# A nanobody against the histidine kinase FilI

The surface considered here belongs to FilI, a methanogenesis regulatory histidine kinase from Methanothrix harundinacea. Strands, loops and helices meet in this patch, placing nonpolar side chains beside amides and charged groups of both signs.

Target sequence: RDRLLSASAAASYSLLVNYDIDQIIIDVLQLLGEAVEADRAYIFENQTVDGEVLMSQRYEWTKGEVEPQINNPVLQSLPYHPDSSTFYEIISRGRPYVGLVKDLPESERAYLAPQGIVSILIVPIFVEDRLWGFIGFDDCHRERFWSNGEISVLQVAAGSIGGAFIR

Starting nanobody (VHH): DVQLVESGGGLVQPGGSLRLSCAASGFTFSRYTVGWFRQAPGKEREFIGAISGSGGSTYYAVSEKGRFTISRDNSKNTLYLQMNSLRPEDTAVYYCAADYYWTDSYDYDYWGQGTLVTVSS

Predicted starting complex, target first:
Amino acid sequence: RDRLLSASAAASYSLLVNYDIDQIIIDVLQLLGEAVEADRAYIFENQTVDGEVLMSQRYEWTKGEVEPQINNPVLQSLPYHPDSSTFYEIISRGRPYVGLVKDLPESERAYLAPQGIVSILIVPIFVEDRLWGFIGFDDCHRERFWSNGEISVLQVAAGSIGGAFIR
Amino acid sequence: DVQLVESGGGLVQPGGSLRLSCAASGFTFSRYTVGWFRQAPGKEREFIGAISGSGGSTYYAVSEKGRFTISRDNSKNTLYLQMNSLRPEDTAVYYCAADYYWTDSYDYDYWGQGTLVTVSS
Repeated sequence: RDRLLSASAAASYSLLVNYDIDQIIIDVLQLLGEAVEADRAYIFENQTVDGEVLMSQRYEWTKGEVEPQINNPVLQSLPYHPDSSTFYEIISRGRPYVGLVKDLPESERAYLAPQGIVSILIVPIFVEDRLWGFIGFDDCHRERFWSNGEISVLQVAAGSIGGAFIR
Repeated sequence: DVQLVESGGGLVQPGGSLRLSCAASGFTFSRYTVGWFRQAPGKEREFIGAISGSGGSTYYAVSEKGRFTISRDNSKNTLYLQMNSLRPEDTAVYYCAADYYWTDSYDYDYWGQGTLVTVSS
């Protein structure tokens, strides 16, 4: 817990003082991912095309031998499928999305299971009160439990990331 | 019409044991994380532990330190809490709760009304 608080503080400071947002975001993902002992940490950005909100992976950090997904074309311009999935409804209201992949609806498992994800945590990123995208963390090995304390600290970090994208 | 109904509370002497049950209806029980919480008078509600939909994973708050065991029987739509070595500070109203997501302090979607456990001489 102290590691995560320290990592979140360091990430927030780094986002405030540096100019190269792309490199800083990658460093922040590594810092947070290591602190929570995740296998992947990543950021998706939303875009609206003909009235439909789509998500695309923009940044990724992976631990060691874990297969990167940054070049996976399935994760670009991916629709949220709000008629068959509650994911968008949950995160657009500011709520974290947390779960074991085996217990999630098929529409979500279809994208998550092929990536080798066992347990997932998603925290929304808001910019000027709009759902800009999200930061996510994967455990690819365990049915890992994500504590409310971890989630709360990561929600603060997501706010700092959103603040950096304003600038 | 989702219902979670706790039972098994009551008065017990220090050092004793008690088994709580939570009967669930109105939803697909096996798809939900179910957990136990408690609230002592004048205190914040406290997470005790949770068990995954399949029953394959359990998580316990550090404060319980092996005195409590959570189990579920999906064929009977029932969640259980076995409490051993009870202490006066375990006196509280005990709640079962169900949520789709695997977490410890997430606002669970469904809650029971609670059952009172009193540990006193």

Residues are numbered sequentially along each chain, not by an antibody scheme. All structures and outcomes are computed: a prediction model's interface score, rather than an experiment, judges each variant. Every variant is made from and compared with the current lead, initially the starting nanobody, which has no reliable placement on FilI.

## S52T+S105Y

These replacements in CDR2 and CDR3 leave the score as poor as before. Neither design settles convincingly on the target, so there are no dependable contacts to compare, and the starting sequence stays.

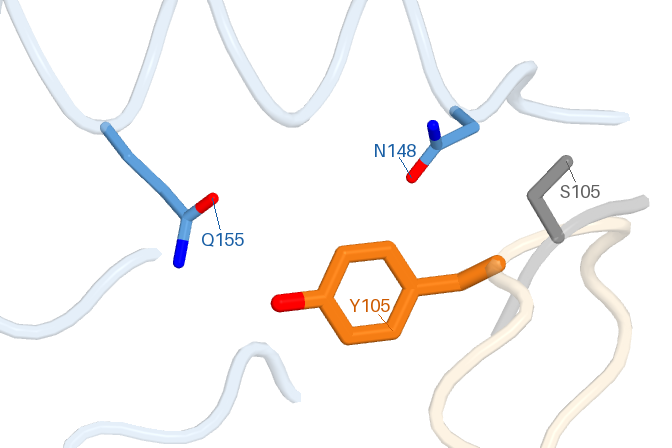
S105Y is shown with the old side chain in gray, the new one in orange, and target residues Asn148 and Gln155 in blue. These views use one predicted model apiece and draw its polar contacts as dashes; the text counts only contacts that most of the models share.

## W102F+Y106W

Exchanging two CDR3 aromatics for other aromatics brings no predicted change. The placement remains uncertain, and neither replacement is kept.

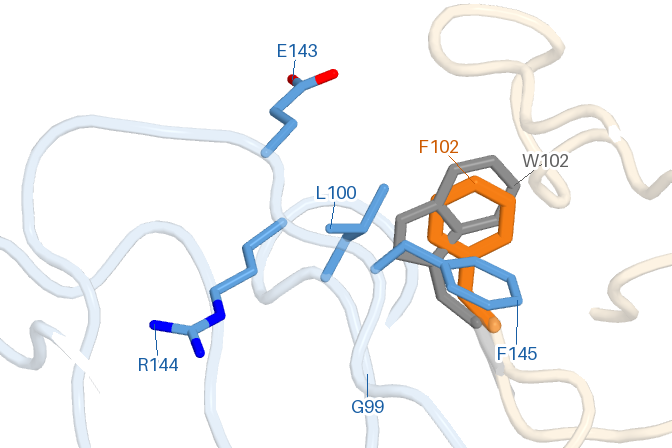
W102F is shown with target Gly99, Leu100, Glu143, Arg144 and Phe145.

## T33H+Y100K+S105Y

This variant is far superior by the score and becomes the current lead. The nanobody now has a defined position. In CDR1, His33 hydrogen-bonds to target Asp103, which Lys100 of CDR3 only grazes. Tyr105, also in CDR3, lies against target Pro96, Asn148, Ile151 and Gln155, and hydrogen-bonds to the last.

Tyrosine suits such a mixed patch, offering a ring for nonpolar surfaces and a hydroxyl for polar partners. Yet S105Y does not help alongside S52T, so the credit belongs to the combination.

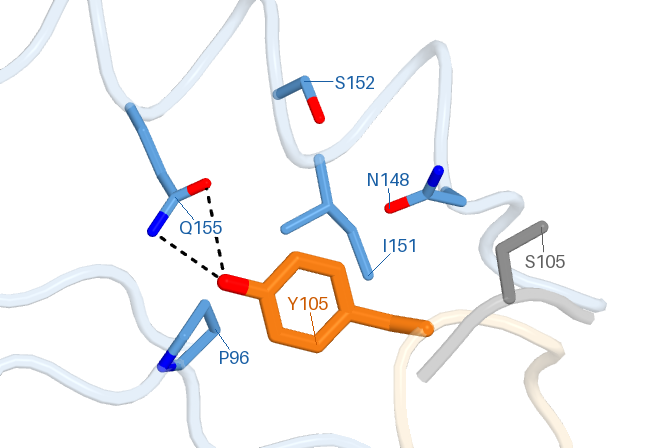
S105Y is shown with target Pro96, Asn148, Ile151, Ser152 and Gln155.

## T103F+Y105S

A large predicted loss follows these CDR3 replacements, and both are discarded. In the current lead, binder Thr103 rests on target Val98 and hydrogen-bonds to the backbone of target Trp146. The variant can no longer be placed reliably. Phenylalanine may crowd a site that fits threonine, while serine lacks the reach and ring of binder Tyr105; either could be responsible.

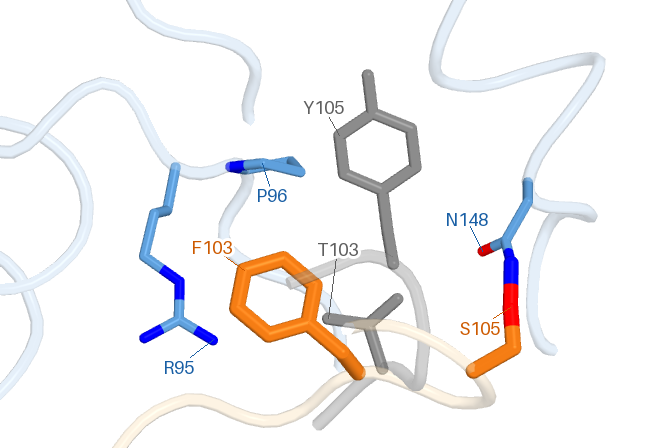
T103F+Y105S is shown with target Arg95, Pro96 and Asn148, the old binder overlaid on the new pose.

## V62D

This framework replacement is about neutral by the score and is not adopted here. Neither valine nor aspartate makes a lasting contact with FilI.

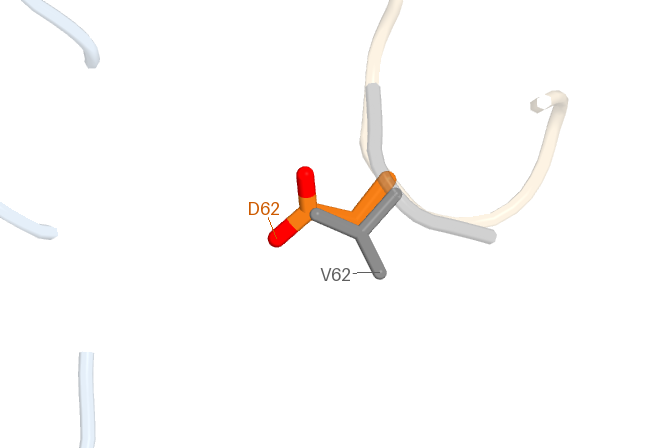
V62D is shown with no target residue close enough to draw.

## G53D+V62D

Together these give a predicted gain, and both enter the current lead. Where Gly53 of CDR2 has no stable partner, Asp53 forms a salt bridge with target Lys102, despite the like charge of nearby target Asp103. Binder Asp62 brushes target Arg1, and binder Tyr59 gains contact with target Ser147.

Since V62D alone changes little, G53D probably supplies the gain, with attraction to the lysine apparently outweighing repulsion from its neighbor.

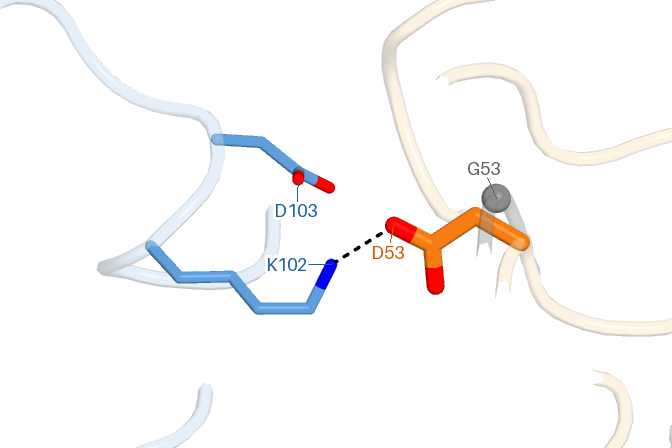
G53D is shown with target Lys102 and Asp103.

## R31D+V34M

The score hardly moves with this CDR1 pair, which is set aside. Neither position engages FilI before or after, consistent with tolerance of even a charge reversal. A new contact between binder Ala50 and target Phe145 brings no evident benefit.

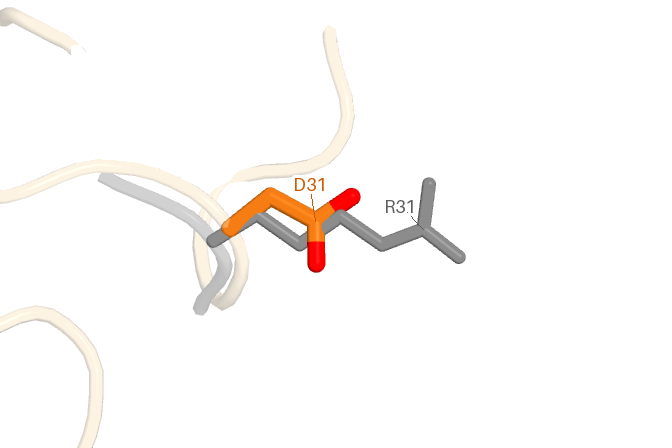
R31D is shown with no target residue within drawing range.

## V34M+D99S+K100P

One CDR1 and two CDR3 replacements leave this variant about level with the current lead, which stands. Binder positions 34 and 99 stay out of contact, and Pro100 skims target Asp103 as lysine does, suggesting that a positive charge there is dispensable. Binder Ala50 gains contact with target Phe145, while binder Tyr59 and Asp104 lose packing against target Ser147, and Asp104 also against target Asn148.

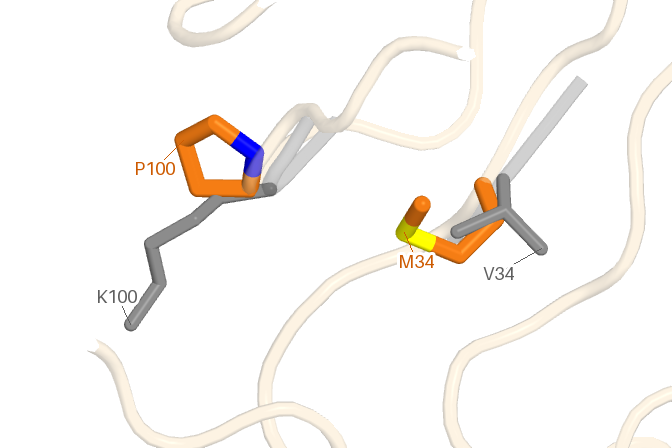
K100P and V34M are shown with no target residue near enough to include.

## R31S+D99S+D107E

Slightly superior by the score, this variant becomes the current lead. Position 31 in CDR1 and positions 99 and 107 in CDR3 have no persistent target partner in either design, so the contacts do not explain the small gain.

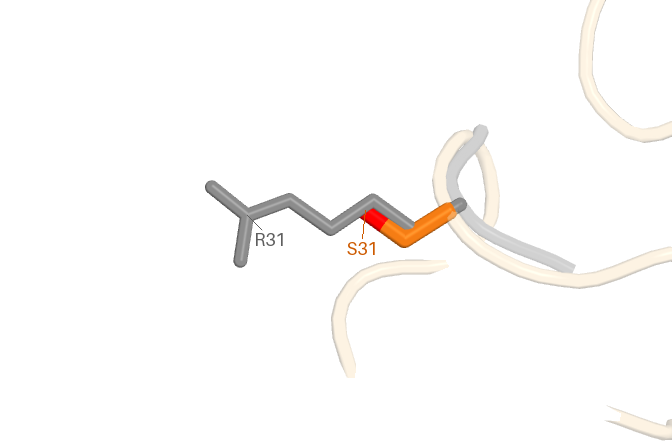
R31S is shown with no target residue close enough to draw.

## S31R+V34M+D53T

The result is a slight predicted loss, and the current lead is retained. Binder Thr53 only brushes target Lys102, where aspartate forms a salt bridge, and binder Asp62 loses its packing against target Arg1. The two CDR1 positions remain out of contact. The missing charge pair is a plausible cause, although the accompanying replacements prevent a firm assignment.

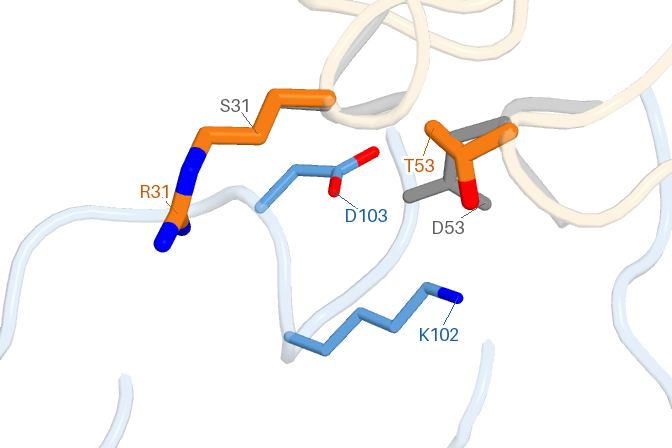
D53T and S31R are shown with target Lys102 and Asp103.

## T103W+Y105V

This CDR3 variant is far inferior by the score and is dropped. With no dependable placement, the packing and hydrogen bonds of binder Thr103 and Tyr105 have no identifiable substitutes. As with T103F+Y105S, a small polar residue becomes a bulky aromatic while the tyrosine shrinks. The surface seems to prefer the existing arrangement of sizes, but neither variant separates the two positions.

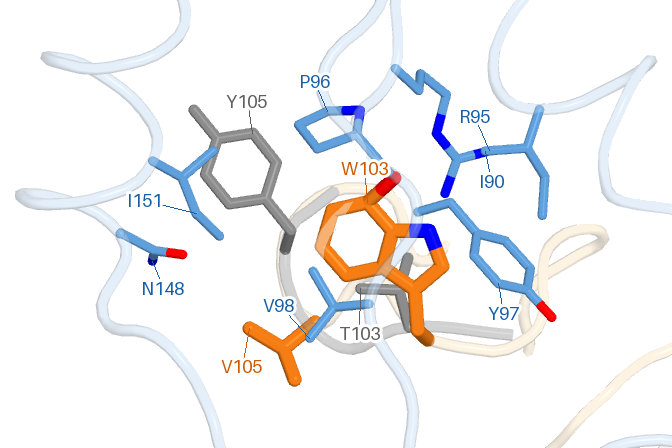
T103W+Y105V is shown with target Ile90, Arg95, Pro96, Tyr97, Val98, Asn148 and Ile151, the old binder overlaid on the new pose.

## S31D+V34M

No appreciable predicted change comes from these CDR1 replacements, and neither is carried forward. Both positions still lack steady contact with FilI. Elsewhere, binder Trp102 gains packing against target Glu143, while binder Asp62 loses both its packing and its salt bridge with target Arg1, hinting that this pairing matters little.

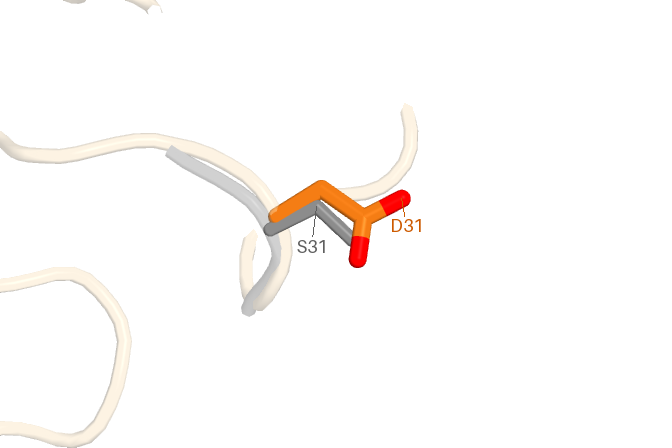
S31D is shown with no target residue within drawing range.

## V34M+K100Q

By the score this pair is slightly inferior, so the current lead holds. Gln100 in CDR3 touches target Asp103 as lightly as lysine does, and Met34 in CDR1 has no target partner. Binder Ala50 and Trp102 gain packing against target Phe145 and Glu143 respectively, while binder Asp62 loses it against target Arg1. Lost charge is a doubtful explanation, since the variant containing K100P shows no such decline; the contacts leave the cause open.

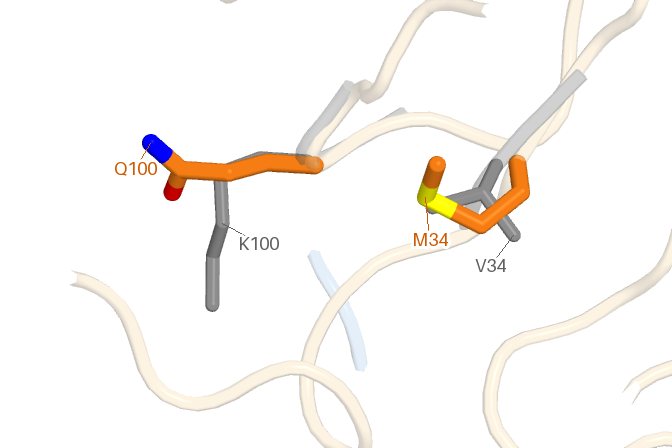
K100Q and V34M are shown with no target residue near enough to include.

## W102F

Reducing this CDR3 ring produces a slight predicted loss, and tryptophan stays. Binder Trp102 lies against target Leu100 and Phe145 and hydrogen-bonds to the backbone of target Glu143. Phenylalanine keeps that packing and adds target Glu143 and Arg144, but lacks the indole NH, and the backbone bond disappears.

That missing bond may explain the loss, though other contacts shift too. Binder Ser57 moves its hydrogen bond to the backbone of target Glu143, whose negative charge now lies near binder Asp53. Binder Ala50 meets target Phe145, and binder Asp62 parts from target Arg1.

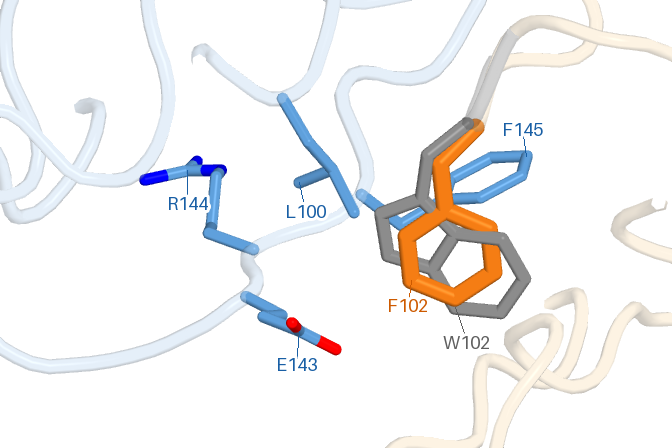
W102F is shown with target Leu100, Glu143, Arg144 and Phe145.

## R31S+T33H+G53D+V62D+D99S+Y100K+S105Y+D107E

The best design overall carries these eight replacements. It is far superior to the start by the score, and its interface is predicted with confidence.

Final sequence: DVQLVESGGGLVQPGGSLRLSCAASGFTFSSYHVGWFRQAPGKEREFIGAISDSGGSTYYADSEKGRFTISRDNSKNTLYLQMNSLRPEDTAVYYCAASKYWTDYYEYDYWGQGTLVTVSS

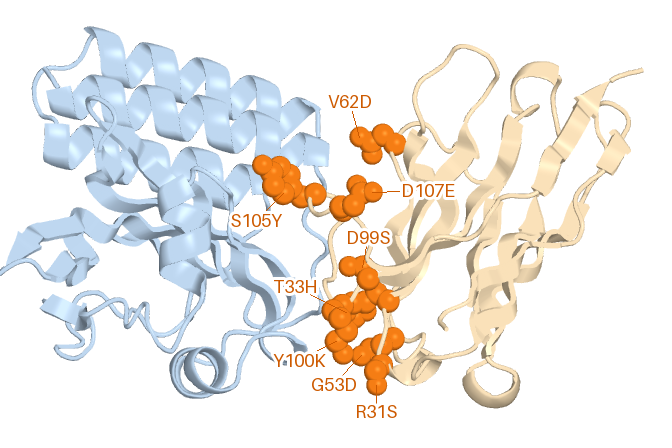
The whole complex is shown with FilI in pale blue, the nanobody in pale orange, and side chains that differ from the start as orange spheres.

## What FilI asks of a binder

The predictions favor an interface carried by binder positions 102 to 106, which combine packing with hydrogen bonds, mostly to the target's backbone. Position 102 suits an aromatic hydrogen-bond donor over target Leu100 and Phe145, position 103 a small polar residue against target Val98, and position 105 a tyrosine reaching target Ile151 and Gln155. Binder Asp104 bonds to the backbone of target Asn148, and binder Tyr106 to that of target Pro96 and Val98, though neither is varied alone.

Around this core, the models favor an acidic residue at binder position 53 facing target Lys102, and place binder His33 and Ser57 in hydrogen bonds with target Asp103 and Glu143 respectively. Binder Phe47 and Tyr59 add aromatic cover for target Phe145, while binder positions 31, 34 and 99 appear fairly tolerant. Removing the charge at 53 or the donor at 102 accompanies slight predicted losses. The change most clearly to avoid is a bulky aromatic at 103 combined with a small residue at 105.